# Nanobody substitutions against a BadM/Rrf2 family regulator

The target is a BadM/Rrf2 family transcriptional regulator from Spirochaetota.

Target sequence: MDRIVAVSDTVNAGIHALALAEANGGSISAREAAERLQVSPSYLAKIMQKLAIKGLLTPTRGLGGGYALTKPAEQISCLEVLTLLEGDLPRRECLFAKAVCRTGTCALRTFCADTEKRLRTALETITVAAVARSF

Starting nanobody, numbered sequentially: EVQLVESGGGLVQAGGSLGLSCSASGLIFSDYIMGWYRQAPGKQREFVARIYIRGATNYADTVKGRFTISRDNAKNTVYLQMNSLKPEDTAVYYCSSKNGAEPTYWGQGTLVTVSS

Structure prediction before any mutation:
């Protein structure tokens, strides 16, 4: 769902899976996280595996397939999660992915630029620990 | 069978120090996040400190700067060094272990009493 905010379902699921792990004392199974987030277990497992490859989670032994945070969620920004999962936020001056206006005089240019800057600042400031406090 | 056994509790004067330890058996210790919680009479169990698998730590605001959690994976032991103790630190202290794949394990607790 990328209407105005450029946070994908994948990034959203990743942030919340890490937040659930923190709320659960630092660890959670992929099955339990998928149940709580009401998403497909196979979908979330791929995301959690990628977070583990990137060093935010480490897989743990056990029948249920657990993951543990490698560091406190207070040290993980939402922007870090986005960057690890999908790369940097696009710098947009236009609502289209490709520029369709012939000049740089798009009426929405300031809105797009301000929205991107506000989103980046918010994601950099909001920690996974802050999200975890909502659970 | 997993067992967590706390030790080191006792009576101490305000301003004093006390070291707690928790020995773990029946688990692969290095796979677990270890933690300390405490419960004062008539209150809910509250978080004190946590040490993550790679050694990062987190503390409750009420104990930051006074308490230090550490672990020794070779001895299957987690420690809580408590300095500058206050009467409000009086509680039963519980060791915990978590790995996300199994239920949380808890110790039986060790009583710490801080007299004023």
């Amino acid at each position: 769902m990328d209407r105005i905010v450029a946070v994908s379902d994948t990034v959203n699921a990743g942030i919340h899976a890490l937040a659930l792990a923190e709320a659960n004392g630092g660890s959670i199974s992929a099955r339990e996280a998928a149940e709580r987030l009401q998403v497909s277990p196979s979908y979330l497992a791929k995301i959690m595996q990628k977070l583990a490859i990137k060093g935010l989670l480490t897989p743990t032994r056990g029948l249920g397939g657990g993951y543990a945070l490698t560091k406190p969620a207070e040290q993980i920004s939402c922007l870090e999660v986005l960057t690890l999962l999908e790369g940097d936020l696009p710098r947009r001056e236009c609502l289209f992915a490709k520029a369709v206006c012939r000049t740089g005089t798009c009426a929405l240019r300031t809105f797009c630029a301000d929205t991107e800057k506000r989103l980046r600042t918010a994601l950099e400031t909001i920690t996974v620990a802050a999200v975890a406090r909502s659970f | 069978e997993v067992q967590l056994v706390e030790s080191g509790g006792g009576l101490v004067q305000a301003g004093g120090s006390l070291g707690l330890s928790c020995s773990a058996s029946g688990l692969i210790f290095s796979d677990y996040i270890m933690g300390w919680y405490r419960q004062a009479p008539g209150k809910q169990r509250e978080f004190v400190a946590r040490i993550y698998i790679r050694g990062a730590t987190n503390y409750a605001d009420t104990v930051k700067g006074r308490f230090t959690i550490s672990r020794d994976n070779a001895k299957n032991t987690v420690y809580l060094q408590m300095n500058s103790l206050k009467p409000e630190d009086t509680a039963v202290y519980y060791c915990s272990s978590k790995n996300g794949a199994e239920p949380t394990y808890w110790g039986q607790g060790t009583l710490v009493t801080v007299s004023s």

Every structure and binding outcome here is a prediction, with no experimental measurement behind it.

## D31T+Y52W

Q: After D31T+Y52W, is the binder predicted to bind more or less avidly?

A: Far less avidly, it seems. In the starting sequence, CDR1's D31 forms a salt bridge with target R61, and CDR2's Y52 hydrogen-bonds to target E22. Threonine lacks the charge and tryptophan the hydroxyl. The mutant has no reliable pose, and either substitution could be responsible.

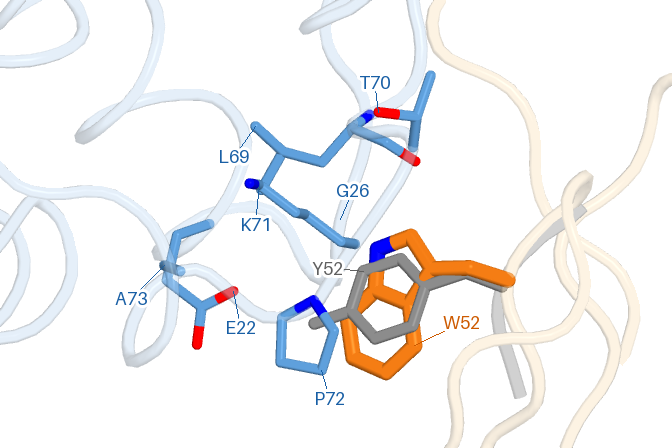
Y52W near target E22, K71 and P72, with the old side chain gray, the new orange and the target blue. Here and below, any dashes link polar atoms that lie close in one sampled model; the text counts only contacts that most of the models share.

## A101R

Q: Is A101R positive, negative or null for predicted affinity?

A: Strongly negative, most likely. In CDR3, A101 nestles against target G62 and G65. Arginine is probably too large to sit so near their backbone, and no dependable complex emerges.

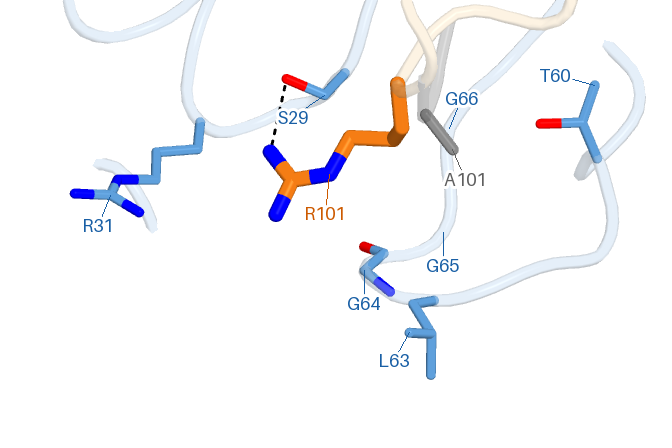
A101R beside target G64 and G65.

## R54Y

Q: Briefly, what does R54Y do to modelled binding?

A: It improves it. In CDR2, R54 only leans on target T70, whereas tyrosine also rests on target T58 and hydrogen-bonds to it, which may explain the gain. Elsewhere, binder D31 gains a bond to the target's R61 backbone, while binder K98 loses one to target N24. This mutant becomes the parent sequence.

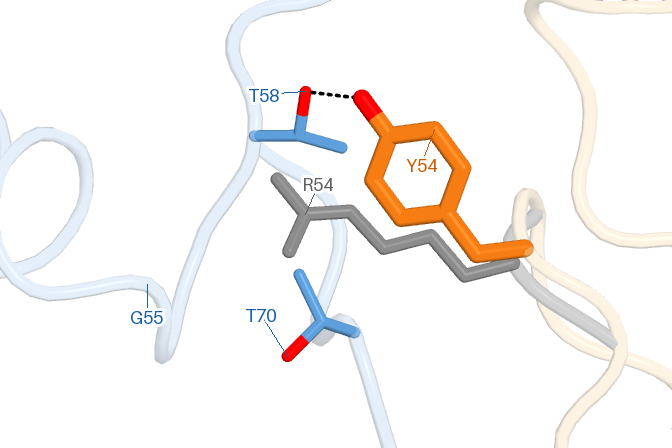
R54Y with target T58 and T70.

## I33A

Q: Going by predicted binding, keep or toss I33A?

A: Toss; it worsens greatly. CDR1's I33 lies against target G26 and A68. Alanine presumably leaves a gap at this nonpolar contact, and the mutant cannot be placed with confidence.

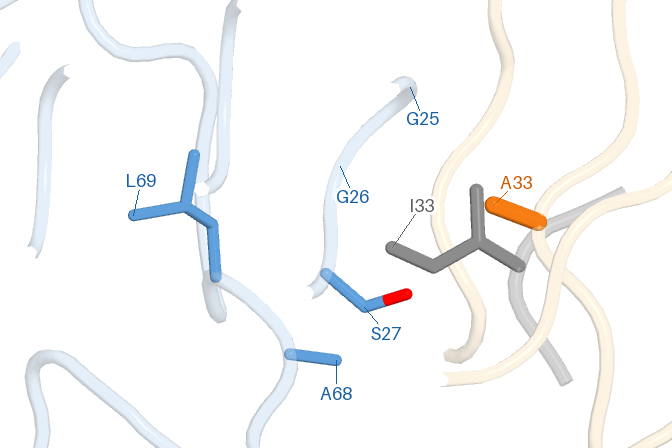
I33A facing target G26 and A68.

## Y52F+Y54F

Q: How is Y52F+Y54F expected to bind relative to the parent sequence?

A: Likely much more weakly. Both rings remain, but the hydroxyls that can bond to target E22 and T58 are gone, and the pose becomes uncertain. This suggests that at least one hydroxyl matters, without showing which.

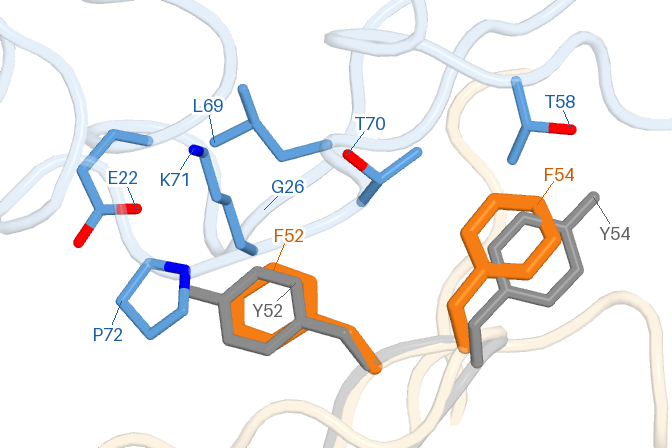
Y52F+Y54F overlaid on the parent's pose, near target E22, T58 and T70.

## N58K

Q: Which way does predicted affinity move with N58K?

A: Upward. CDR2's N58 contacts only target P72. Lysine keeps that contact and forms salt bridges with target E22 and E74, so its positive charge appears to suit this acidic patch. Binder K98 also recovers its bond to target N24. The parent sequence now carries R54Y+N58K.

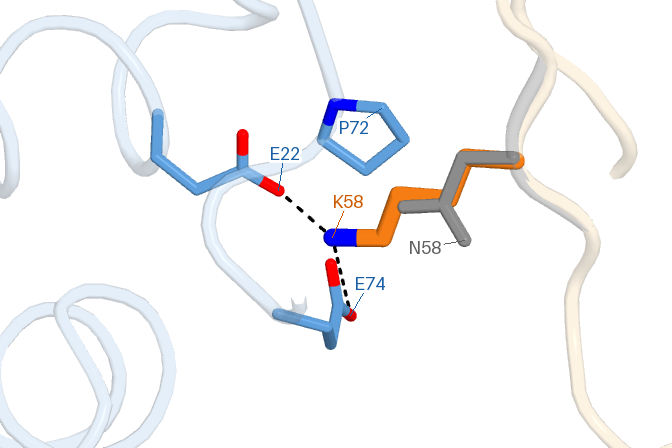
N58K with target E22, P72 and E74.

## G100L

Q: Does G100L make modelled binding more or less avid?

A: Much less avid, it seems. CDR3's G100 hydrogen-bonds through its backbone to target S27 and S29, in a strand. Such a close approach may leave no room for leucine, and no convincing pose results.

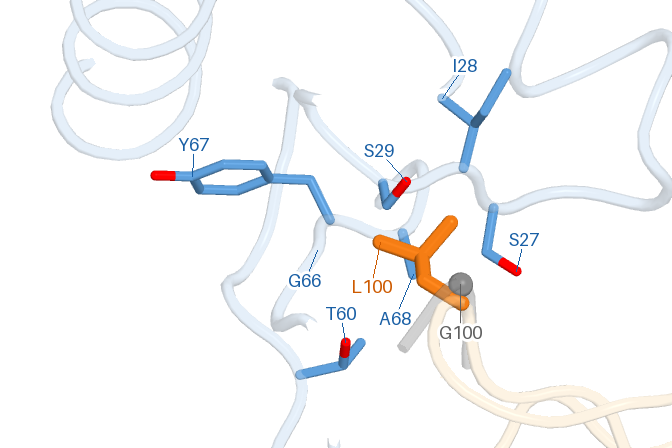
G100L beside target S27, I28 and S29.

## T57I+K98H

Q: How does T57I+K98H rate for predicted affinity?

A: Very negative, most likely. CDR2's T57 only grazes target P72, while CDR3's K98 bonds to the backbone of target N24 and lies along G25. Histidine, shorter and mostly neutral, may miss that bond, but the placement is unreliable and the two effects cannot be separated.

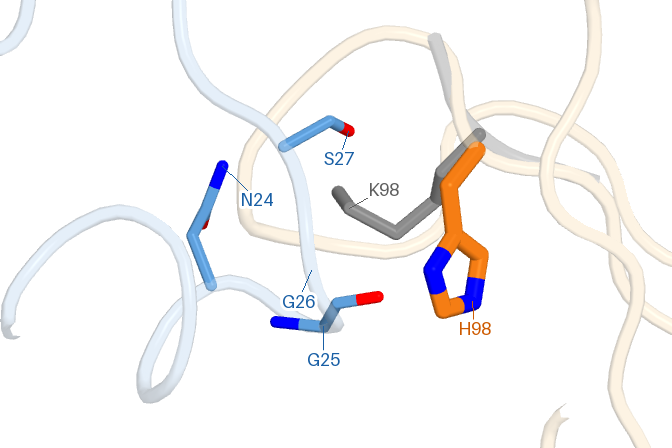
K98H overlaid on the parent's pose, near target N24 and G25.

## Y54T

Q: In brief, how does Y54T affect computed binding?

A: No real effect. Threonine gives up tyrosine's contacts with target T58, but stays against target T70 and hydrogen-bonds to its backbone. One bond seems to compensate for the other, so a ring looks optional. The parent sequence retains Y54.

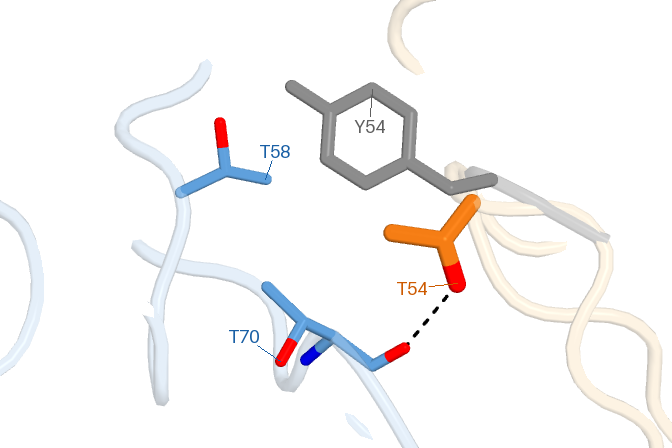
Y54T with target T58 and T70.

## N99V

Q: Keep or toss N99V, on expected binding?

A: Toss; it falls sharply. CDR3's N99 hydrogen-bonds to target T60 and the R61 backbone. Valine still touches T60 but makes neither bond, and binder D31 and K98 lose bonds too. New contacts at binder A101 apparently cannot offset the weakened polar network.

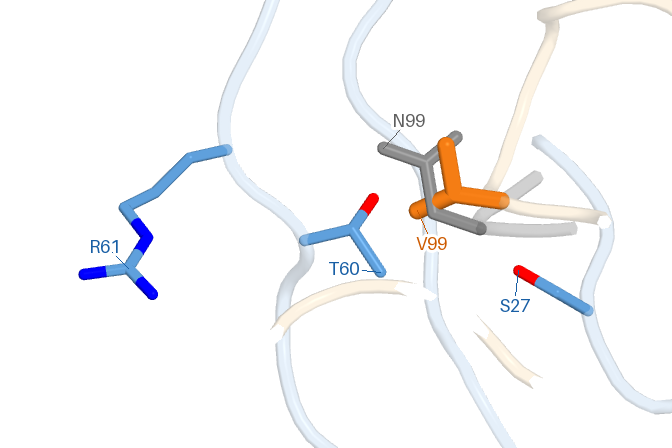
N99V near target S27, T60 and R61.

## K98Y

Q: What binding outcome is expected for K98Y against the parent sequence?

A: Likely severely impaired, with no trustworthy pose. Lysine's flexible, charged side chain reaches the backbone of target N24, and a rigid, neutral ring may fit that spot poorly.

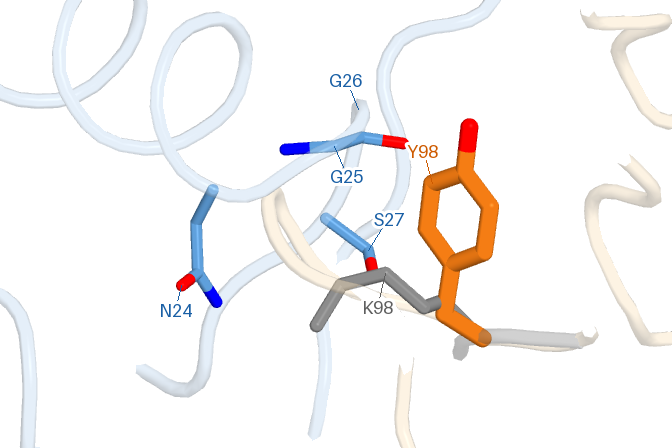
K98Y overlaid on the parent's pose, beside target N24 and G25.

## N99D

Q: Where does N99D send predicted affinity?

A: Steeply downward. Aspartate has asparagine's shape but replaces a hydrogen-bond donor with a negative charge, and the complex is poorly defined. Together with N99V, this suggests that the amide's bond to the target's R61 backbone matters.

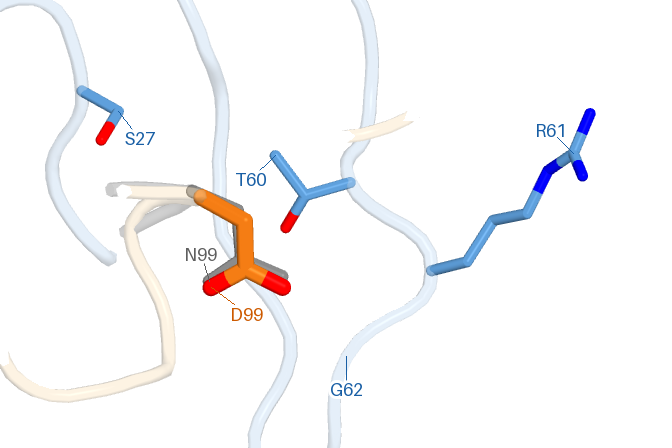
N99D near target T60 and R61.

## R50P+G100H

Q: With R50P+G100H, is binding predicted to be more or less avid?

A: Far less avid, it seems. CDR2's R50 forms a salt bridge with target E22 and bonds to the G25 backbone; proline can do neither. Histidine meanwhile adds bulk where G100 meets the target's strand. With no credible pose, either could account for the drop.

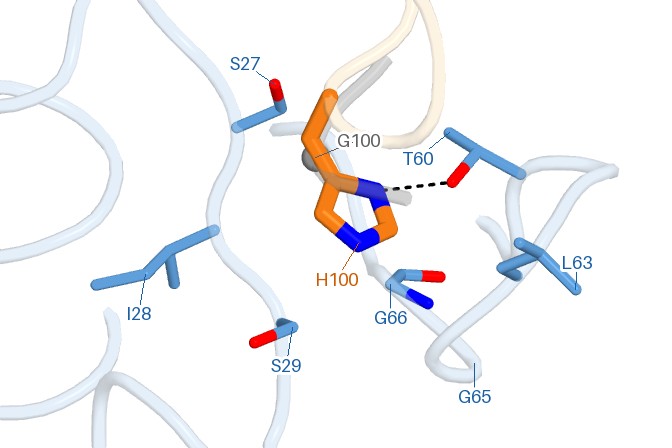
G100H beside target S27, I28 and S29.

## T57S+G100E

Q: Is T57S+G100E expected to be positive, negative or null for affinity?

A: Heavily negative, most likely, and its placement is uncertain. Serine merely trims a residue that brushes target P72, while glutamate brings bulk and charge toward target S27 and S29. G100L makes G100E the likelier cause, though this mutant does not isolate it.

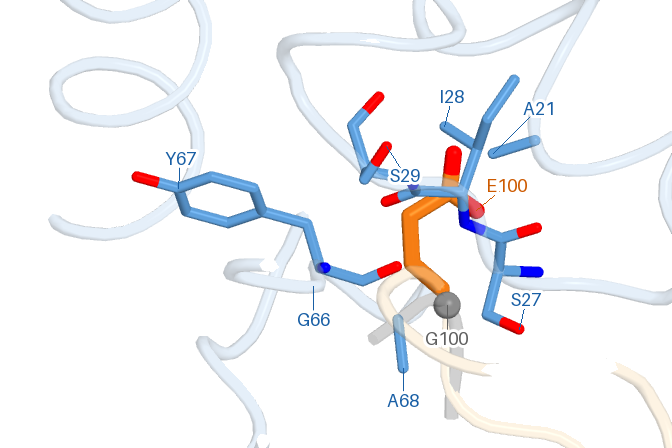
G100E overlaid on the parent's pose, near target S27 and S29.

## D31Y

Q: Briefly, what is D31Y's predicted effect on binding?

A: It impairs it. In the parent sequence, D31 touches target T60 and R61 and bonds to the R61 backbone. Tyrosine only rests on R61, so the small polar residue seems the better match for this loop.

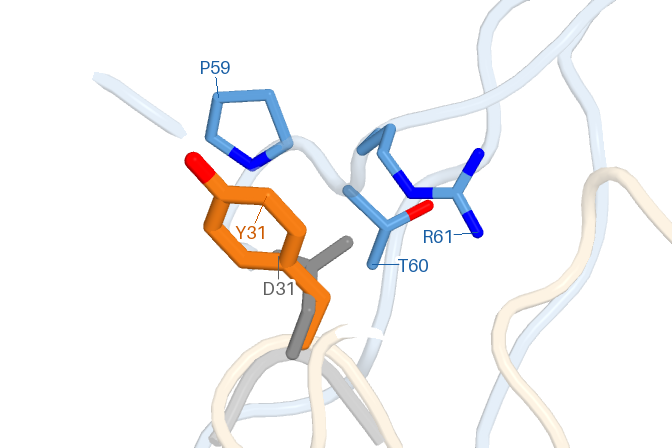
D31Y with target T60 and R61.

## Y54W

Q: Y54W: keep or toss, judging by modelled binding?

A: Toss; it worsens markedly. Tryptophan covers target G55, T58 and T70 but loses the hydrogen bond to T58, and binder D31 loses its bond to the target's R61 backbone. Given Y54T, a well-placed hydroxyl appears more valuable here than extra surface.

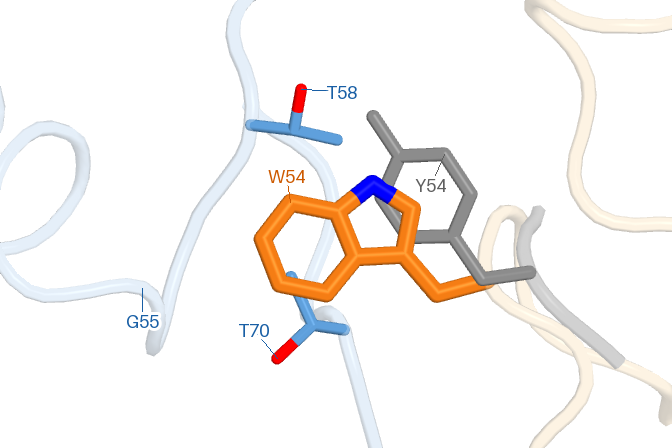
Y54W against target G55, T58 and T70.

## I28T+E102T

Q: How should I28T+E102T compare with the parent sequence in predicted binding?

A: Likely improved. CDR1's I28 rests on target R61, which T28 scarcely reaches. CDR3's E102 skims target G62, and T102 skims both R61 and G62. These faint contacts do not explain the gain, and neither substitution can be credited alone. Both join the parent sequence.

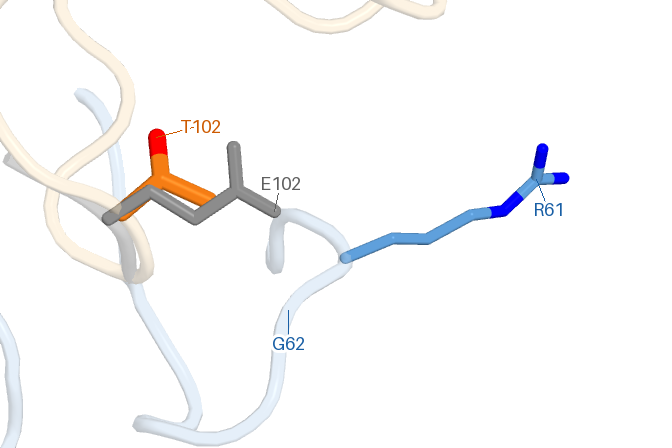
E102T near target R61 and G62.

## G100D

Q: In which direction does computed affinity move with G100D?

A: Far downward. Aspartate adds a hydrogen bond to target N24 and contacts with target S27 and I28, but brings its negative charge near target E32. Binder D31 and N99 also lose their bonds to the target's R61 backbone. Since neutral leucine fares badly too, repulsion is probably only part of the reason, and this position may need glycine's small size or flexibility.

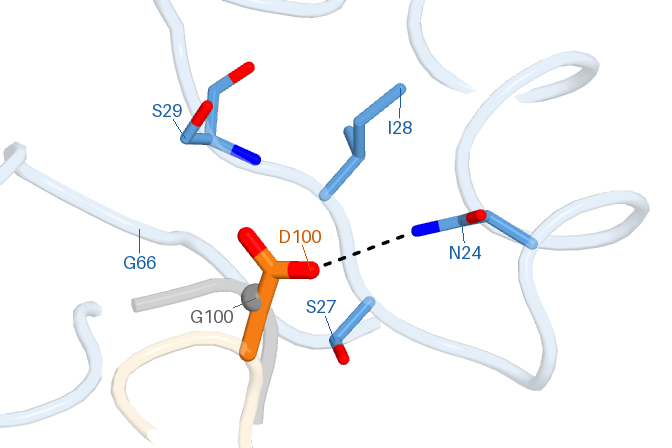
G100D among target N24, S27, I28 and S29.

## The resulting design

The best design carries I28T+R54Y+N58K+E102T. It has a confidently modelled interface and is predicted to bind far better than the starting nanobody.

Final sequence: EVQLVESGGGLVQAGGSLGLSCSASGLTFSDYIMGWYRQAPGKQREFVARIYIYGATKYADTVKGRFTISRDNAKNTVYLQMNSLKPEDTAVYYCSSKNGATPTYWGQGTLVTVSS

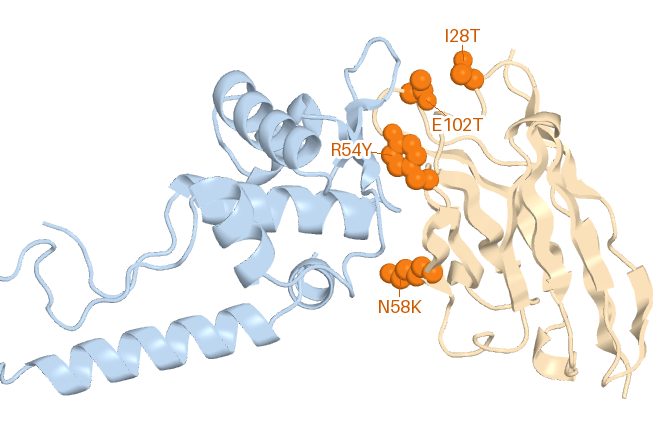
The final complex, with the target pale blue, the binder pale orange and the substituted side chains as orange spheres.

## What the target wants from a binder

The predictions favor positive charge toward target E22 and E74, supplied by binder R50 and K58, with Y52 also bonding to E22. Only K58 is tested alone. At binder position 54 they favor a hydroxyl, from tyrosine or threonine, near target T58 and T70. I33 provides nonpolar bulk against target G26 and A68, and D31 a small polar partner for target R61.

In CDR3, they favor K98 for the target's N24 backbone, the N99 amide for target T60 and R61, glycine at 100 against the target's strand, and a small residue at 101. Threonines at binder positions 28 and 102 help as a pair, for unclear reasons.

They disfavor any tested side chain at binder position 100, arginine at 101, shrinking I33, and trading hydrogen bonds for bulk or nonpolar contact at 31, 54, 98 or 99. Aspartate at 99 is also disfavored, despite matching asparagine's shape.